Minibinder design against serine--tRNA ligase

The starting design was a 70-residue helical minibinder that lay across a mostly helical site on serine--tRNA ligase from Candidatus Bathyarchaeota archaeon. All structures and binding effects described here were computed, not measured in a laboratory.

Target sequence: MASKRRSRLMRIMEIDRELQRLENDSKYRDLRKNLKTLESSAVGSRQVRIGTPENLDRKVELRRNSPEMEDLIKRYREQLQEYQEKIDKLYHEKKALEKELFPT

Starting design: SKTFAEKKAEIIEKLRALNPSPDELREFARLVQKHADPVPEEDGLPPTGDEYIVIMRFRLRRLAEAKAAA

In silico complex, binder last:
Amino acid sequence: MASKRRSRLMRIMEIDRELQRLENDSKYRDLRKNLKTLESSAVGSRQVRIGTPENLDRKVELRRNSPEMEDLIKRYREQLQEYQEKIDKLYHEKKALEKELFPT
Amino acid sequence: SKTFAEKKAEIIEKLRALNPSPDELREFARLVQKHADPVPEEDGLPPTGDEYIVIMRFRLRRLAEAKAAA
């Protein structure tokens, strides 16, 4: 039977593995890359051609500062929110475990 | 999947990148060992390799935070 200390260390290892898996998730990485492109293009380029968050292979062409561009940015942020919430929850749990294992 | 040696090497590289002083290195090593000491009220066993990596990663992050705040 694993001790409370060992169980907490094991859980942190599991969290670290899951965080690494999420960071390397291909959809998550593509969504982040495309959102960065959209946000940098909102001011600079007159037009951008980019996939939708629901189908990264279906390209659409957008004008900067258009309502369509703002809507696409919002949809990218919404899709990313699910990933971000899971990452934040895991990170919060990890910090709580560390406080239990390594009190000041 | 990474081996213990690969995980440890990554930690050492990140530690060197923080440019720690000799005192900071001594404190890092002291705290890692302190956290690794068996807890008699628990199972009394030393950490496994992977558990040791968790301890080292924690201390590395705390050192990075301390240097960023300075």

Binder E42, on helix 2, rested against target S3, K4 and R5, while binder D43 in the following loop and E51 on helix 3 formed salt bridges with target R6. Further along helix 3, V54, I55 and F58 covered a hydrophobic patch made of target L9, I12, M13 and F102. Binder R57 and R61 paired with target D16 and E98, respectively. Each trial altered the best design so far, called the parent sequence.

In trial 1, P47D with F58R gave predicted binding far weaker than that of the parent sequence. The model could not place this variant reliably. Binder P47 had only grazed target R5 and R6, whereas F58 had lain against target E98 and F102. Putting a charge beside that hydrophobic patch may have been costly, though neither substitution was tested alone.

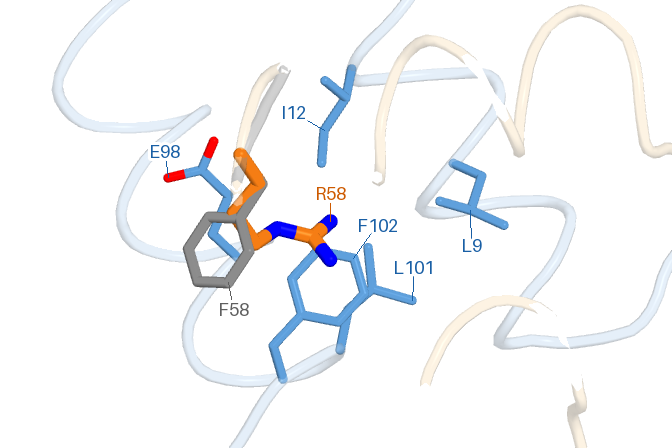
F58R overlaid on the earlier pose near target L9, I12, E98 and F102, with the old side chain gray, the new one orange and target residues blue. Each close-up shows one of several predicted models, with close polar atoms joined by dashes; the description keeps to bonds found in a majority of the models.

Trial 2 combined N19G and Q33R, likely on par with the parent sequence. Neither position touched the target consistently before or after, which probably explains the tolerance. The pair was not kept.

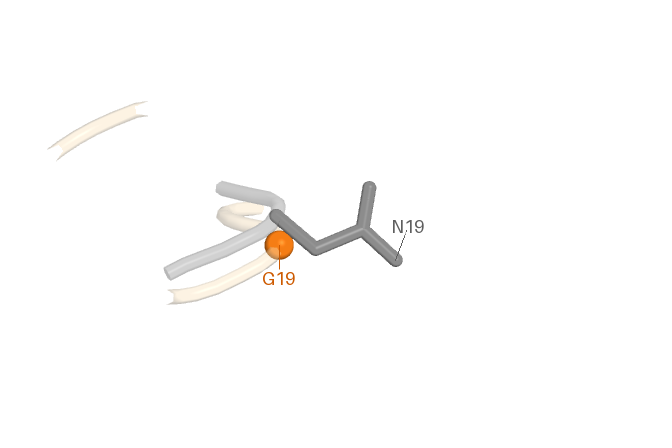
N19G, with no target residue close enough to be drawn.

According to the prediction, D37E and E51Q in trial 3 left the binder about as good at holding the target. Binder E37 gained a backbone hydrogen bond to target R5. Q51 replaced the salt bridge to target R6 with a hydrogen bond and still touched target L9, suggesting that a neutral polar group could serve there. The parent sequence was unchanged.

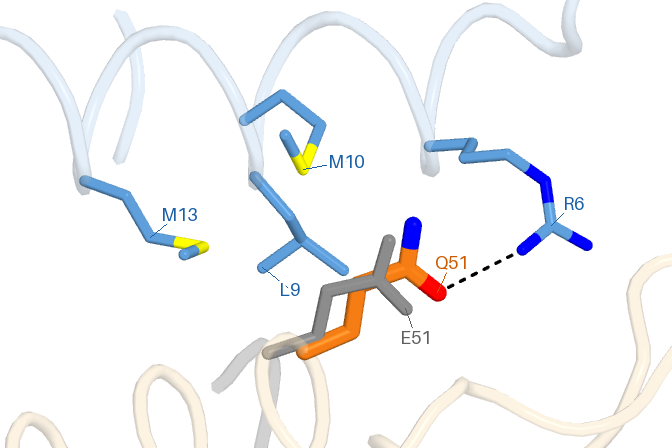
E51Q beside target R6, L9, M10 and M13.

The D43E, E51P and F58Y substitutions of trial 4 were predicted to hurt binding severely. No dependable pose emerged. Both binder acids that had paired with target R6 were altered, as was the ring against target F102. Proline lacks a backbone amide hydrogen and may also have disturbed helix 3.

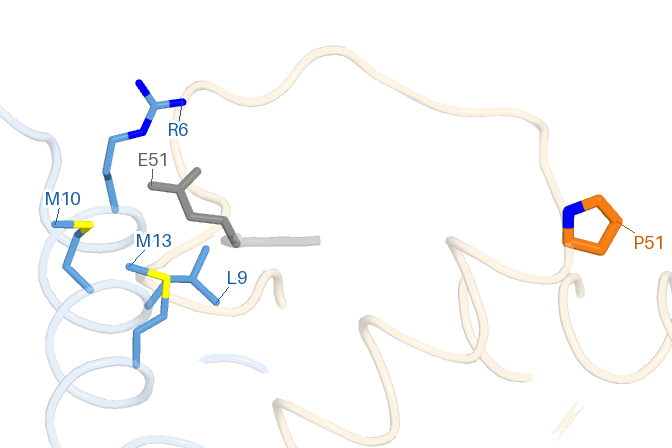
E51P overlaid on the earlier pose, near target R6, L9 and M13.

For E42S, P46S and R61F in trial 5, modelled binding was far weaker than for the parent sequence. The binder's placement became uncertain. Previously, its E42 had hydrogen-bonded to the backbone of target K4, its P46 backbone had bonded to target R6, and its R61 had paired with target E98. The cost could not be divided among them.

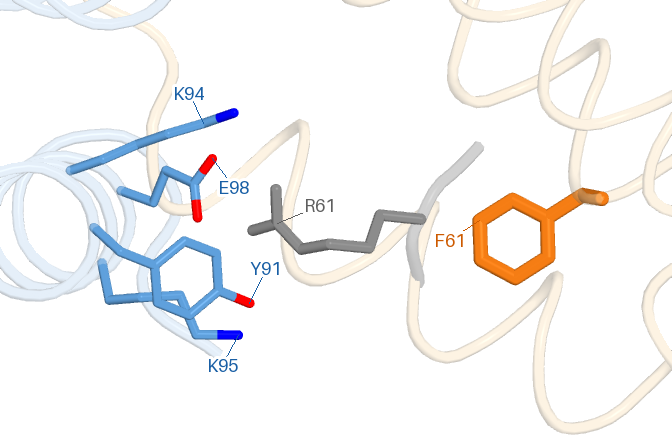
R61F overlaid on the earlier pose, near target K94, K95 and E98.

Trial 6, E42K with P47I, likely produced a poorer binder. K42 lost the glutamate's contacts with target S3, K4 and R5, and the salt bridge from binder D43 to target R6 disappeared. Binder I47 remained peripheral. This basic stretch of the target plausibly repelled the lysine.

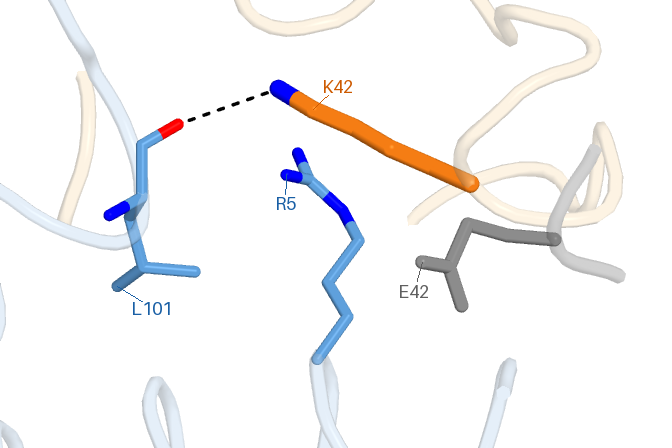
E42K near target R5 and L101, with the old binder overlaid on the new pose.

P38A, in trial 7, was predicted to make the binder better at holding the target. The proline had made no lasting contact, but the alanine's backbone hydrogen-bonded to target R5, which gave up its bond to binder H35. The backbone of binder L45 also gained a bond to target R6. Removing proline may have let helix 2 and the loop settle around these arginines. This variant became the parent sequence.

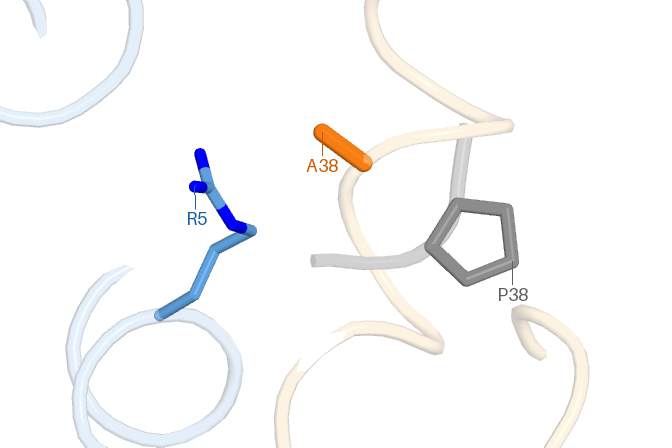
P38A beside target R5.

In trial 8, A38P with L45E was expected to hurt binding. With proline restored, target R5 returned from binder position 38 to H35. Binder E45 formed a salt bridge with target R6, but the backbone bond at 45 and the D43 salt bridge were lost, so the added acid merely changed that arginine's partner.

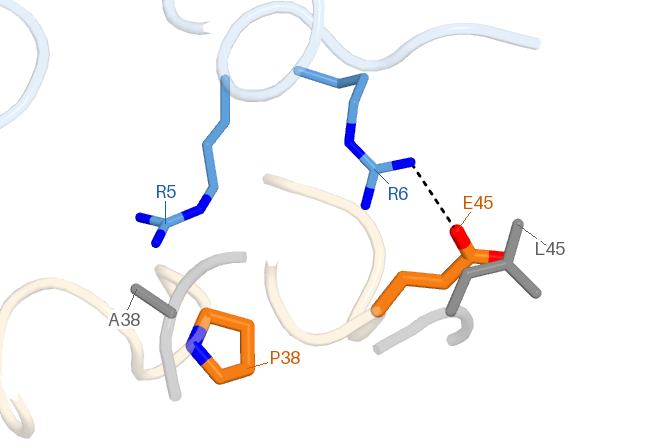
L45E and A38P beside target R5 and R6.

Trial 9 introduced D43L, I55K and R61A, and predicted binding fell far below that of the parent sequence. The pose could not be trusted. The substitutions removed the binder's charged partners at 43 and 61 for target R6 and E98, and put a charge where I55 had met target F102. Any of these could have contributed.

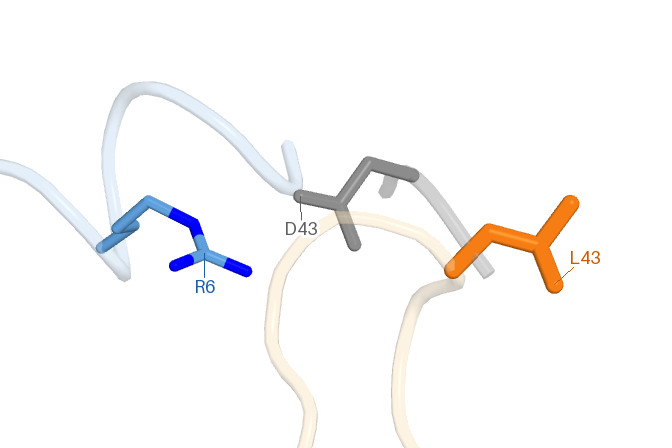
D43L beside target R6.

V54L and F58V, in trial 10, were likely on par with the parent sequence. The larger binder L54 still touched target L9, I12 and M13 and also reached F102, while the smaller V58 stayed against target E98 and F102. Binder R62 gained bonds to the target's C-terminal backbone, but D50 left target M13 and R57 lost its salt bridge to target D16. The patch apparently accepted redistributed hydrophobic bulk. The pair was not adopted.

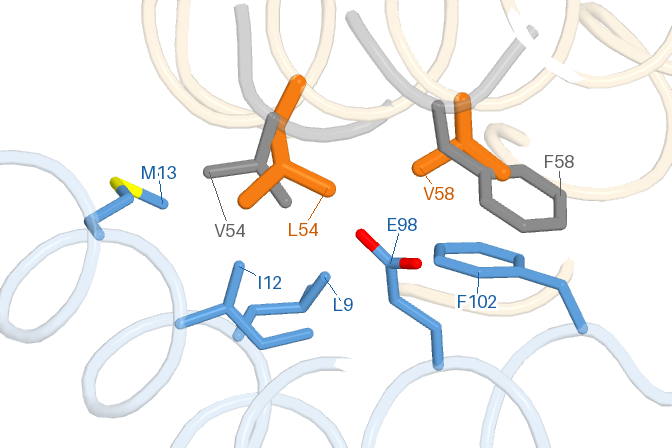
V54L and F58V beside target L9, I12, M13, E98 and F102.

The prediction for trial 11 was that T48E and E51Y made the binder much worse at holding the target. Binder E48 found no partner, and Y51 touched target L9 but no longer engaged R6. The pose shifted, and target R6 lost binder D43 and P46 while picking up the G44 backbone. The tyrosine may have been too bulky for this spot.

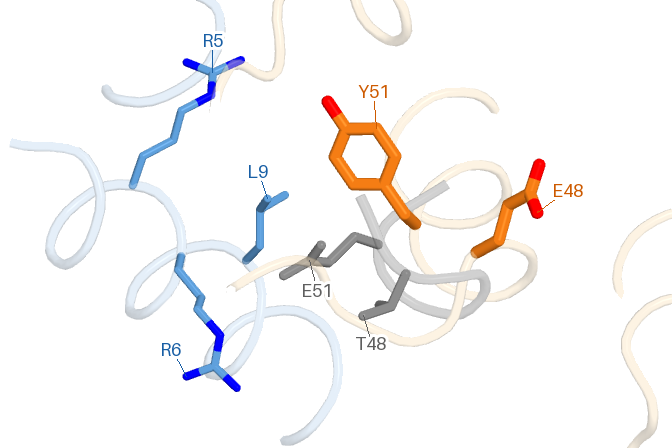
E51Y and T48E near target R5, R6 and L9.

H35N, D43E and L45H in trial 12 were computed to hurt binding. Binder N35 kept the contact with target F102, but the longer E43 lay against target R5 instead of pairing with R6. The binder's backbone bonds from positions 45 and 46 to target R6 also vanished, suggesting that the loop needed precise geometry as well as charge.

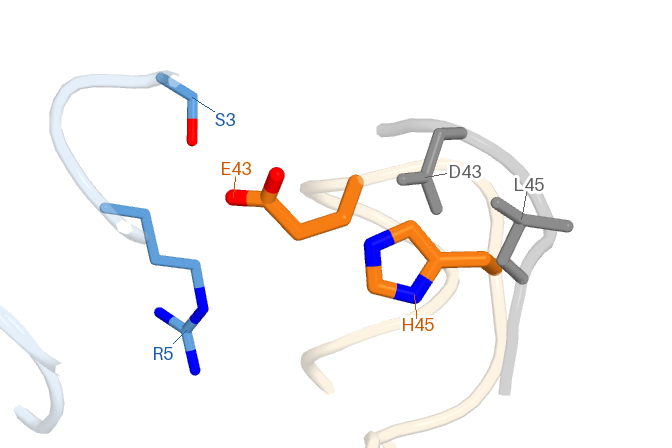
D43E and L45H near target S3 and R5, with the old binder overlaid on the new pose.

With E42R, D50L and R61N in trial 13, predicted binding was weaker than that of the parent sequence. Binder R42 lost the hydrogen bonds to target S3 and K4, echoing the earlier lysine. L50 still touched target M13, but N61 gave up the salt bridge to target E98, and binder R57 parted from target D16. New contacts from binder V39 and E41 evidently did not compensate.

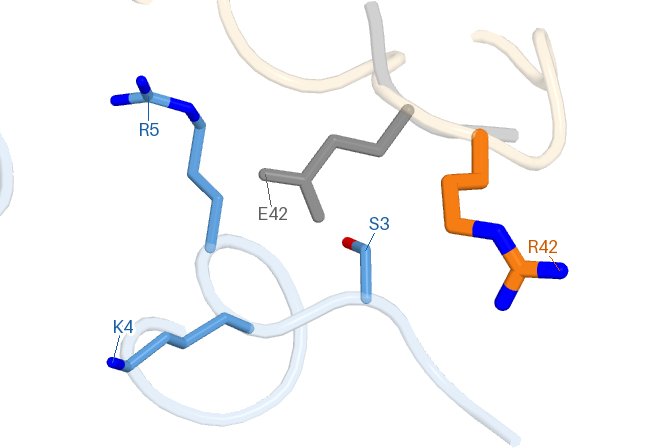
E42R beside target S3, K4 and R5.

Trial 14 paired E42D with E51N, likely a better binder than the parent sequence. The shorter D42 kept the bond to the backbone of target K4 and added a backbone bond and a salt bridge with target R5. Binder N51 hydrogen-bonded to target R6 in place of the salt bridge and still touched L9. Binder D50, I53 and I55 gained contacts with target M10, M13 and L9, respectively, perhaps because shorter side chains allowed a closer fit. Both substitutions were carried forward.

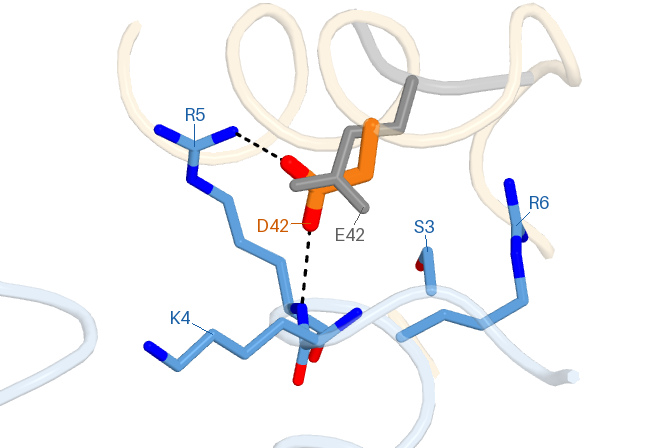
E42D beside target S3, K4, R5 and R6.

According to the model, D42M and L45Q in trial 15 made the binder far worse at holding the target. No credible arrangement was found. Methionine could not reproduce the aspartate's polar bonds to target K4 and R5, a plausible cause, although Q45 may also have unsettled the backbone bond to target R6.

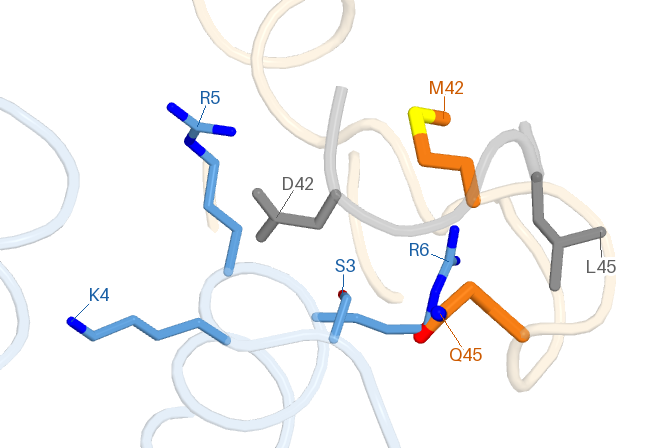
D42M and L45Q overlaid on the earlier pose, near target S3, K4, R5 and R6.

The R57I substitution of trial 16 was predicted to hurt binding badly. It removed the partner of target D16 and left the pose unresolved. That salt bridge had lapsed in trial 10 without a clear penalty, so its loss may not be the whole explanation. Isoleucine itself may have suited this polar edge poorly.

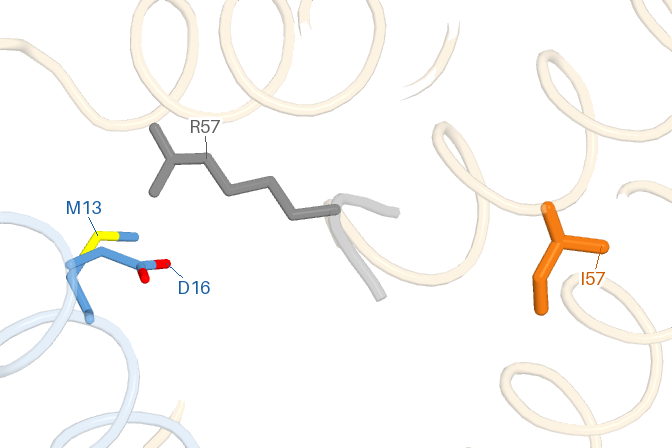
R57I overlaid on the earlier pose, near target M13 and D16.

For E41D in trial 17, computed binding was far weaker than that of the parent sequence. Binder E41 had by then formed a salt bridge with target R5, and the variant could not be positioned with confidence. Since the charge was unchanged, the shorter side chain may have lacked the reach.

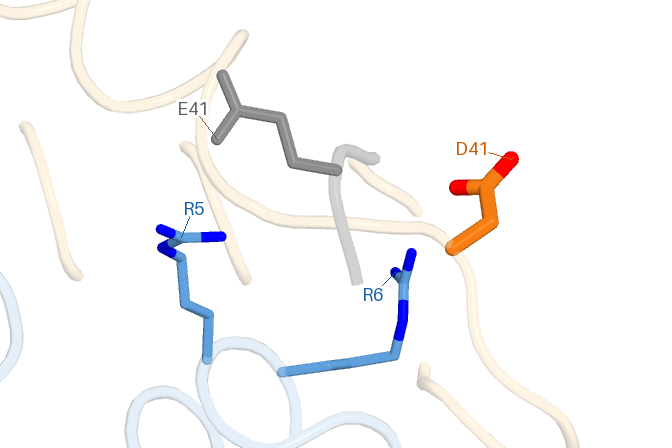
E41D overlaid on the earlier pose, near target R5 and R6.

K7L, R59F and R62K in trial 18 likely gave a better binder. Leucine on helix 1 removed a positive charge near target R17, which gained a salt bridge with binder D50, and it brushed target M13. Binder F59 met target F102, where the arginine had made no stable contact, while position 62 stayed disengaged. Less repulsion and more hydrophobic cover may both have helped. All three substitutions entered the parent sequence.

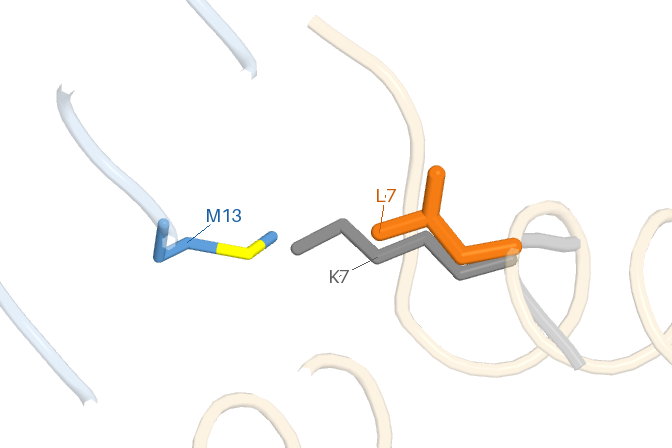
K7L beside target M13.

In trial 19, A38P and D42E were predicted to make the binder much worse at holding the target. Both restored starting residues. Binder P38 lost target R5, and E42 only skimmed target S3. Although binder H35 regained its bond to target R5, the salt bridges from binder E41 and D43 and the L45 backbone bond all broke, suggesting that the contacts around the target's arginines depended on one another.

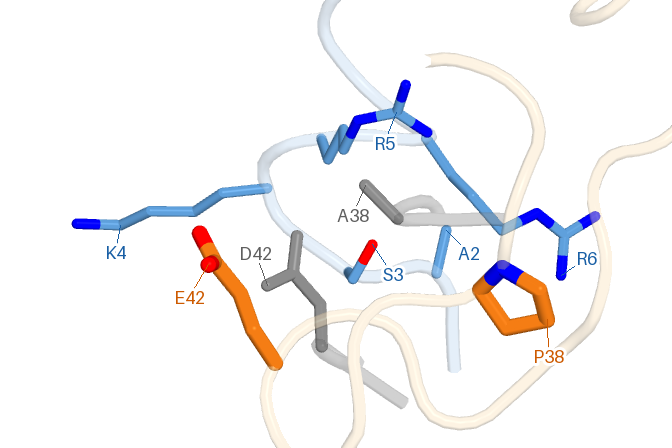
D42E and A38P near target S3, K4, R5 and R6.

The best design came from trial 18 and carried K7L, P38A, E42D, E51N, R59F and R62K. Its predicted binding was far better than that of the starting design, and its interface was modelled with confidence.

Final design: SKTFAELKAEIIEKLRALNPSPDELREFARLVQKHADAVPEDDGLPPTGDNYIVIMRFFLRKLAEAKAAA

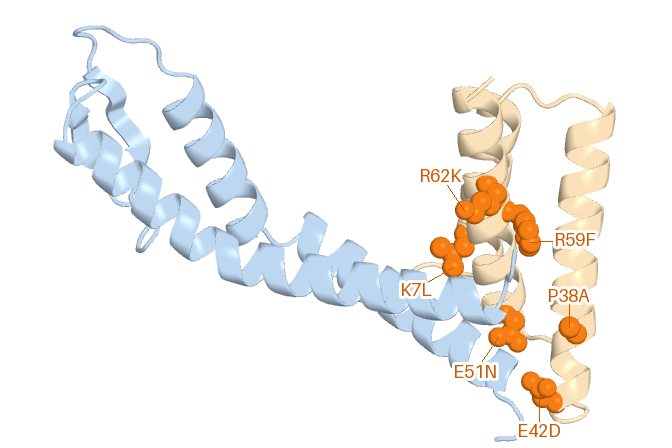
The final complex, with the target pale blue, the binder pale orange and side chains that differ from the start shown as orange spheres.

Overall, the predictions favored a binder that surrounded target R5 and R6 with well-placed acids and backbone hydrogen bonds. That meant alanine rather than proline at binder position 38, glutamate at 41, aspartate at 42 and 43, an undisturbed loop at 45 and 46, and a modest polar side chain such as asparagine at 51. Target L9, I12, M13 and F102 were best covered by hydrophobic residues at binder 53, 54, 55, 58 and 59, with some freedom in size at 54 and 58. At the edges, binder D50, R57 and R61 complemented target R17, D16 and E98.

The predictions disfavored isoleucine at binder 57 and aspartate at 41, each tested alone. On the weaker evidence of combined substitutions, they also argued against a basic or uncharged residue at binder 42, a longer acid at 43, proline or tyrosine at 51, positive charge at 55 or 58, and a lysine at 7 facing target R17.